# A minibinder against an ArsR family regulator

The chemical problem at this site is to cover a long helical surface of methionines, leucines and aromatic rings while accommodating the charges among them. The target is an ArsR family transcriptional regulator from Paenibacillus sp. 1011MAR3C5, and the binder is a 71-residue miniprotein with two main helices. All structures and changes in binding described here are predicted, not measured.

Target sequence: MVEYIDDNEQLDRIFHALSDGTRREMLKLMAERERTVSELAEPFAMSLAAASKHVKVLEHAGLLHRTVQGRTHHCRLESDTMAQAMKWLKFYERIWTASFDALERELMGGLSEDE

Starting binder: SSNEDEEEKREKLRELLELFRELREEHEDVVEKFDNAEEEDYAAPVIEYIELSRVLRPGVRYIRERLRELN

Folding the sequences together gives this model.
């Protein structure tokens, strides 16, 4: 069964957010446990302001949930949004499989012209 | 066409087929991780697939462009 992706704007935001290597590493850190914005900044030797910009992109994509306790912002991975990204990648995987099958036929057809 | 032209074309096709099989194998390895992933652990396979796509796109484009040149 082919699943449609129902919100192209949301998917655009998700994959824009995932296009940056620093944001992918921040997501890996959050997959281990909830992190503050300061904790997300530390491994990259970046300012709190720079980390906050990355966190805002991730939050806008729905990839993290932010809670505020006093002045501290806690960031938790959003599993539902990650599952939505997974659904799209599984659909994309079927497109790649079809592309690989077609390309293999083209390559093998060229070799069979030896007759 | 001459035997030299046909042999040169076949050699190029074999080279492209080898590259294609390498790309396909890498893709299949990541797909296996999808099949084995549990919902709470989707971050790793999602990130890995995105990183793989950066190799797949130019690789497949290269193969298709070289095939068009052989026509």
């Amino acid at each position: 069964m082919v699943e449609y992706i129902d919100d192209n704007e949301q998917l655009d935001r998700i994959f824009h957010a995932l296009s940056d290597g620093t944001r992918r590493e921040m997501l890996k850190l959050m997959a281990e446990r909830e992190r503050t914005v300061s904790e997300l900044a530390e491994p990259f030797a970046m300012s709190l302001a720079a980390a906050s910009k990355h966190v805002k992109v991730l939050e806008h994509a729905g990839l993290l949930h932010r809670t505020v306790q006093g002045r501290t912002h806690h960031c938790r991975l959003e599993s539902d949004t990650m599952a939505q990204a997974m659904k799209w990648l599984k659909f994309y995987e079927r497109i790649w499989t079809a592309s690989f099958d077609a390309l293999e036929r083209e390559l093998m057809g060229g070799l069979s012209e030896d007759e | 066409s001459s035997n030299e032209d046909e042999e040169e074309k076949r050699e190029k096709l074999r080279e492209l087929l080898e590259l294609f099989r390498e790309l396909r194998e890498e893709h299949e390895d990541v797909v296996e991780k999808f099949d084995n992933a549990e919902e709470e652990d989707y971050a790793a396979p999602v990130i890995e697939y995105i990183e793989l796509s950066r190799v797949l796109r130019p690789g497949v484009r290269y193969i298709r462009e070289r095939l068009r040149e052989l026509n």

Each round mutates the parent sequence, meaning the best binder so far.

## Round 1

Looking at glutamate 51 to proline, the predicted binding verdict is unfavorable. In helix 2, Glu51 forms a salt bridge with target Arg24. Proline still touches that arginine but cannot pair with its charge, and may also distort the helix. The parent sequence stays.

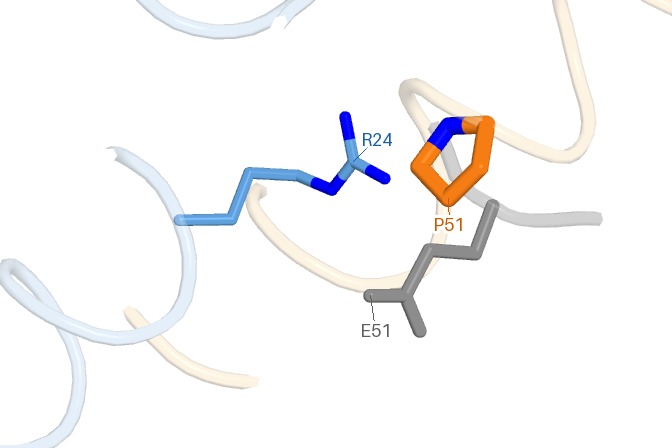
Glutamate 51 to proline beside target Arg24, with the old side chain gray, the new one orange and target residues blue. Only one of the repeated predictions is pictured each time, with dashes for its possible hydrogen bonds; the text follows the consensus of the predictions, so the two can differ.

## Round 2

Together, phenylalanine 20 to threonine and alanine 44 to histidine are predicted to enhance affinity. In helix 1, Phe20 lies against target Phe100, Leu103, Glu104 and Leu107, of which threonine keeps only Leu103. However, binder Leu17 and Arg21 now engage target Glu104, and binder Leu23 reaches Phe100, so the smaller residue may let its neighbors settle closer. His44 in helix 2 grazes target Lys28 and Ala31. Both mutations carry forward, their contributions unseparated.

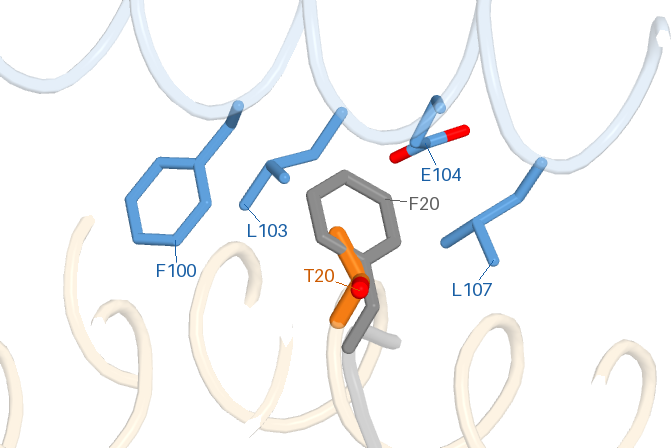
Phenylalanine 20 to threonine with target Phe100, Leu103, Glu104 and Leu107.

## Round 3

It seems that the variant with phenylalanine 34 to arginine and tyrosine 49 to leucine binds less strongly than the parent sequence in the model. Arg34 in helix 1 gains a salt bridge to target Glu93 but gives up Leu89. Leu49 in helix 2 keeps target Leu89, losing Trp96 and a hydrogen bond to the Glu93 backbone. The new charge pair apparently cannot repay these losses, and both mutations are dropped.

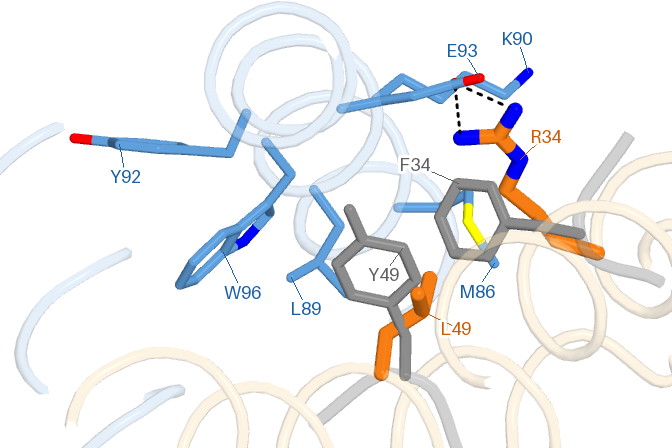
Phenylalanine 34 to arginine and tyrosine 49 to leucine with target Met86, Leu89, Lys90, Tyr92, Glu93 and Trp96.

## Round 4

For the binder carrying leucine 56 to isoleucine and leucine 67 to valine, predicted association is on par with the parent sequence. These conservative helix 2 swaps preserve their target partners: Trp96 and Phe100 for position 56, Glu106 and Leu107 for position 67. Neither is kept.

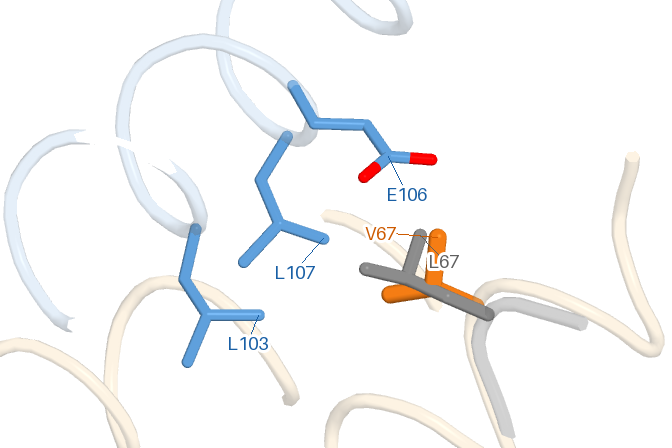
Leucine 67 to valine with target Leu103, Glu106 and Leu107.

## Round 5

As far as predicted binding goes, valine 31 to alanine with leucine 56 to phenylalanine is detrimental. Ala31 in helix 1 still meets target Glu93, and Phe56 still meets Trp96 and Phe100. Binder Ile50 trades target Phe15 for Leu89, hinting at a shifted fit, but the contacts give no clear cause. The pair is discarded.

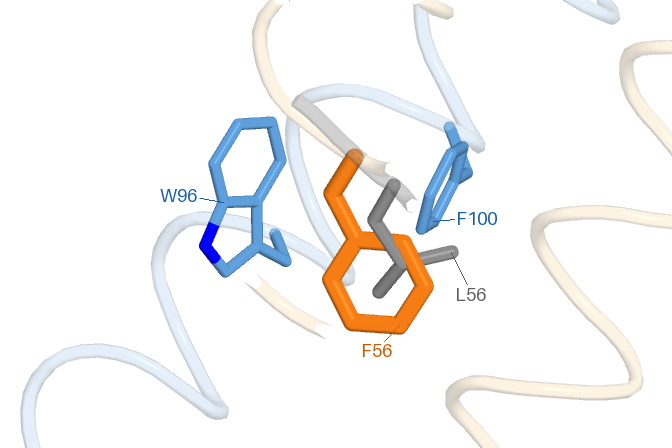
Leucine 56 to phenylalanine with target Trp96 and Phe100.

## Round 6

The mutations lysine 9 to arginine and glutamate 51 to tyrosine compromise predicted affinity. Arg9 in helix 1 adds only glancing contact with target Gly110 and Asp114. Tyr51 hydrogen bonds to target Arg24 and Glu25 and removes a like-charge approach to the latter, but forfeits the salt bridge. As with proline, losing that charge pair is a plausible cause. The parent sequence stands.

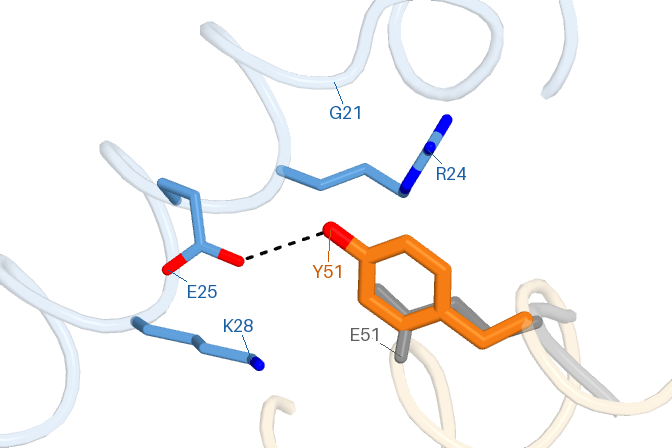
Glutamate 51 to tyrosine with target Gly21, Arg24, Glu25 and Lys28.

## Round 7

Looking at arginine 54 to glutamate with leucine 67 to arginine, the computed verdict is favorable. In helix 2, Arg54 hydrogen bonds to the backbone of target Ser19 but sits near the positive target Arg24. Glu54 makes no steady contact at this stage, so relief of repulsion may be what helps. Arg67 retains target Glu106 and Leu107, placing a positive charge near an acid. Both enter the parent sequence.

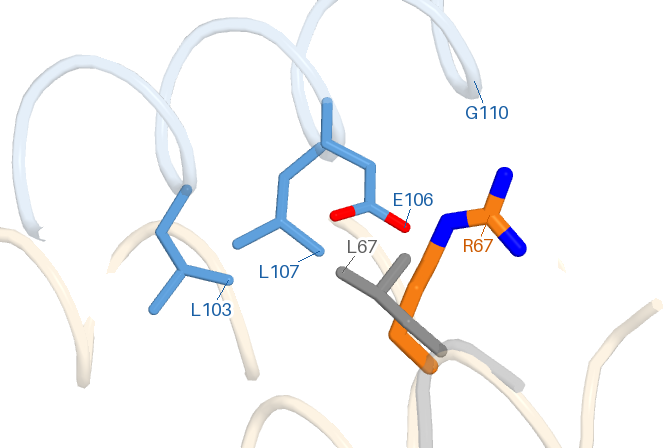
Leucine 67 to arginine with target Leu103, Glu106, Leu107 and Gly110.

## Round 8

For the binder in complex with the target, phenylalanine 34 to leucine is predicted to be an affinity-enhancing change. The ring touches target Met86, Leu89 and Lys90, whereas leucine touches only Met86. Contacts alone do not explain the gain, though a smaller nonpolar side chain may fit more comfortably. Leu34 carries forward.

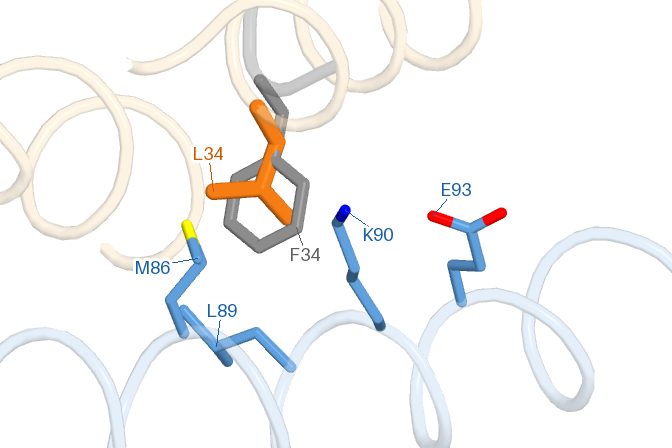
Phenylalanine 34 to leucine with target Met86, Leu89, Lys90 and Glu93.

## Round 9

The tyrosine 49 to histidine variant seems, by prediction, to bind less strongly than the parent sequence. Tyrosine spans target Leu89 and Trp96, while the smaller, more polar histidine reaches only Leu89. Lost nonpolar contact probably contributes, and Tyr49 stays.

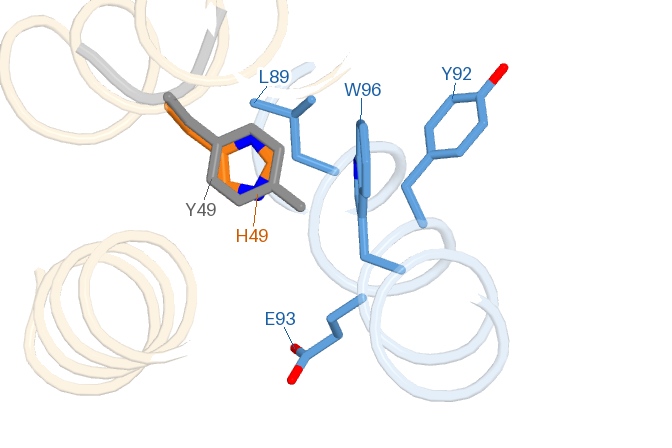
Tyrosine 49 to histidine with target Leu89, Tyr92, Glu93 and Trp96.

## Round 10

For the binder carrying arginine 21 to leucine, histidine 27 to serine and tyrosine 49 to tryptophan, predicted association is strongly disfavored. In helix 1, Leu21 loses the salt bridge to target Glu104. His27 rests against target Glu93, Trp96 and Phe100, whereas serine just brushes Phe100. Trp49 preserves tyrosine's partners, so the vacated space at 27 is a reasonable suspect, although it is not tested alone. None is kept.

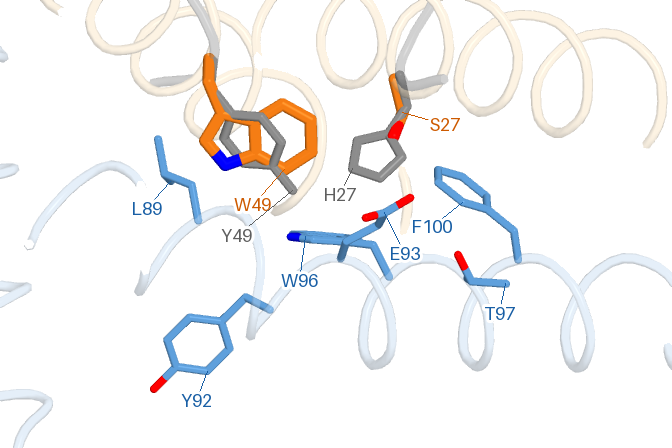
Tyrosine 49 to tryptophan and histidine 27 to serine with target Leu89, Tyr92, Glu93, Trp96, Thr97 and Phe100.

## Round 11

For predicted binding, the combination of leucine 13 to tyrosine, arginine 21 to asparagine and valine 60 to phenylalanine is neutral. Tyr13 in helix 1 adds target Leu107, and Phe60 in helix 2 makes fuller contact with target Trp96, Ser99, Phe100 and Leu103. Asn21 loses the Glu104 salt bridge, so gains and losses may cancel. The parent sequence is unchanged.

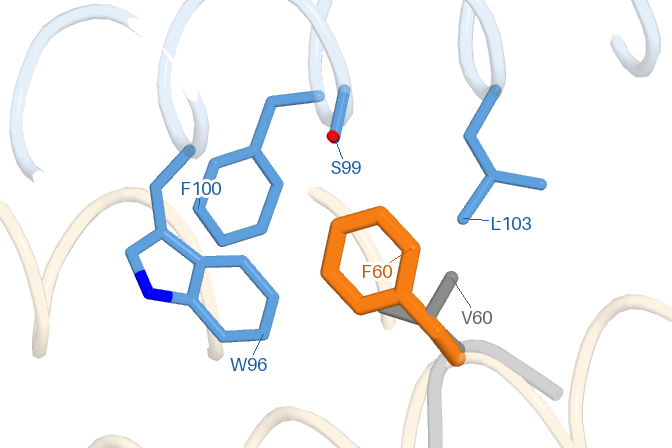
Valine 60 to phenylalanine with target Trp96, Ser99, Phe100 and Leu103.

## Round 12

The mutations tyrosine 42 to threonine and leucine 56 to histidine are expected to compromise affinity. Early in helix 2, Tyr42 covers target Met82, Ala83 and Met86, but threonine reaches only Met86. His56 keeps target Trp96 and loses Phe100. Both likely leave nonpolar surface less well covered, and both are dropped.

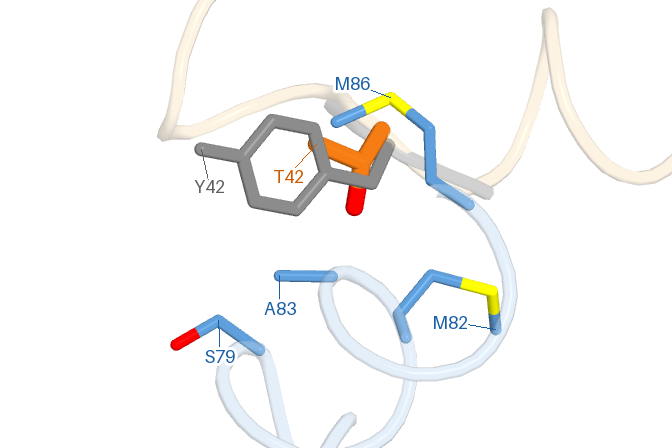
Tyrosine 42 to threonine with target Ser79, Met82, Ala83 and Met86.

## Round 13

Looking at leucine 23 to tyrosine with arginine 64 to leucine, the predicted verdict is neutral. Tyr23 in helix 1 retains target Phe100. Leu64 in helix 2 firms up a faint contact with target Leu103, and binder Arg67 gains a salt bridge to Glu106. These additions bring no evident benefit, so the parent sequence stays.

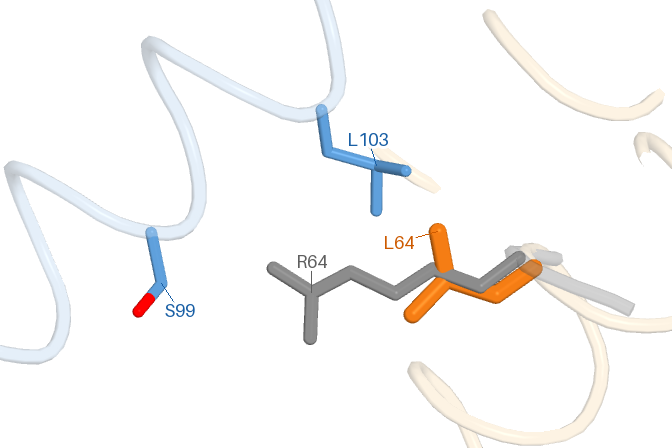
Arginine 64 to leucine with target Ser99 and Leu103.

## Round 14

In the modelled complex, arginine 57 to glutamine is an affinity-neutral change. This helix 2 arginine only skims target Trp96, and glutamine sits more fully against it. The charge appears dispensable, but the mutation is not adopted.

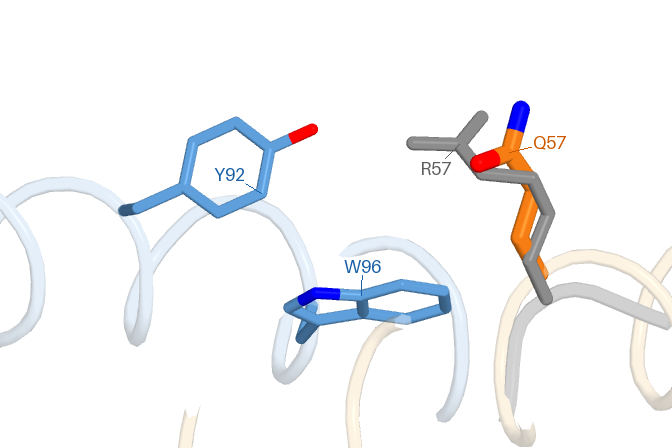
Arginine 57 to glutamine with target Tyr92 and Trp96.

## Round 15

It seems that the variant with leucine 17 to histidine, leucine 56 to methionine and arginine 57 to lysine binds about as strongly as the parent sequence in the model. His17 in helix 1 keeps target Glu104, Leu107 and Met108. Flexible, nonpolar Met56 keeps Trp96 and Phe100, and Lys57 leans on Trp96. Preserved coverage may explain the tolerance, despite the loss of binder Arg21's salt bridge. None carries forward.

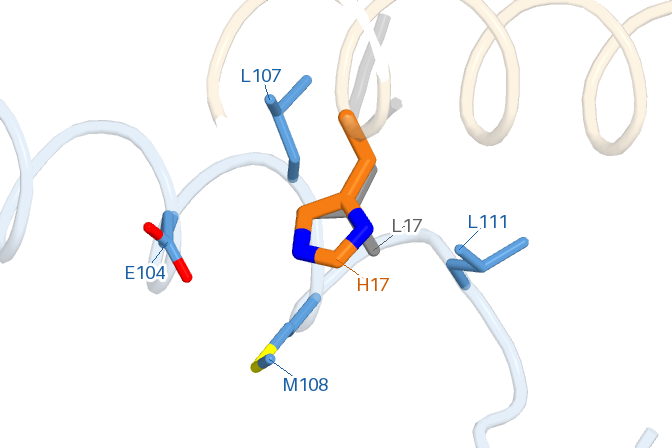
Leucine 17 to histidine with target Glu104, Leu107, Met108 and Leu111.

## Round 16

For the binder carrying glutamate 18 to alanine, aspartate 35 to arginine and serine 53 to valine, predicted association is favored over the parent sequence. Position 18 in helix 1 has no steady target contact either way. Further along, Asp35 pairs with target Lys90 but lies near the negative Glu93, whereas Arg35 forms a salt bridge with Glu93. In helix 2, Val53 sets a nonpolar surface against target Trp96, which serine hardly reaches. Either improved match could help, and all three mutations are kept.

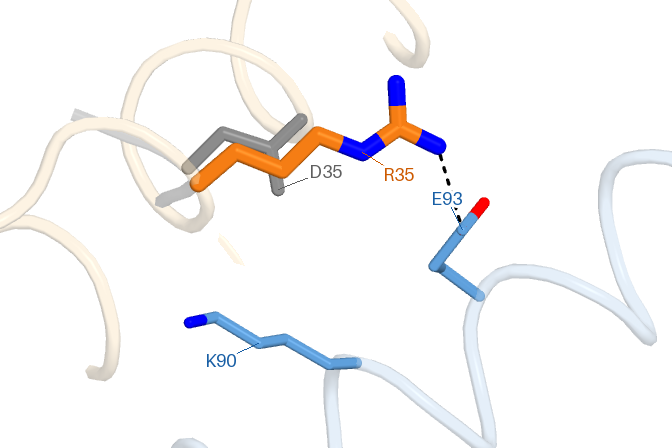
Aspartate 35 to arginine with target Lys90 and Glu93.

## Round 17

As far as predicted binding goes, leucine 34 to isoleucine, alanine 37 to leucine and valine 60 to isoleucine are together strongly detrimental. Position 34 switches from target Leu89, its partner in the current parent sequence, to Met86. Leu37 in the loop only grazes Met86, and Ile60 keeps target Trp96 and Phe100. Binder Tyr42 and Ala43 both lose target Met82, suggesting displacement near the loop, though the contacts do not fully explain so large a drop. All are discarded.

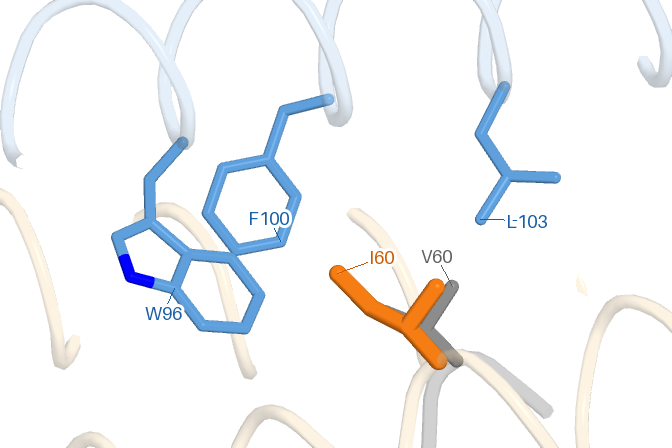
Valine 60 to isoleucine with target Trp96, Phe100 and Leu103.

## The resulting design

The best binder comes from round 16 and carries Ala18, Thr20, Leu34, Arg35, His44, Val53, Glu54 and Arg67. It is predicted to bind far better than the start, with a confidently modelled interface in which Glu54 joins Glu51 in pairing with target Arg24.

Final binder: SSNEDEEEKREKLRELLALTRELREEHEDVVEKLRNAEEEDYAHPVIEYIELVEVLRPGVRYIRERRRELN

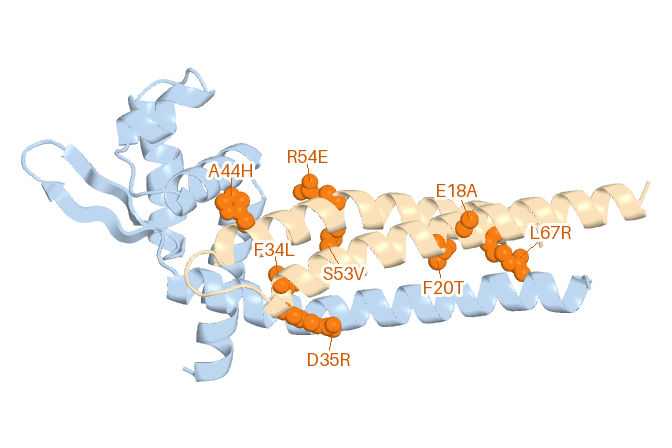
The whole final complex, with the target pale blue, the binder pale orange and side chains that differ from the start as orange spheres.

## What this target wants

The predictions favor close nonpolar coverage from target Met82 to Leu111. Binder Tyr42, Val46 and Leu34 cover the Met82, Met86 and Leu89 end, and Leu13 and Leu17 cover the other. Between them, His27, Val53 and Leu56 surround target Trp96 and Phe100. Position 56 appears to prefer an aliphatic side chain or methionine over a ring, and every variant replacing Tyr49 fares worse.

The favored charges are acids at binder positions 51 and 54, facing target Arg24, and arginines at 24 and 35, facing target Asp101, Glu104 and Glu93. Position 57 tolerates other long polar side chains.

The predictions argue against removing the acid at 51, shrinking 27 or 42, and assuming that more bulk helps: leucine beats phenylalanine at 34, and threonine replaces it at 20 in an improved design. Most of these preferences come from combined mutations and remain inferences.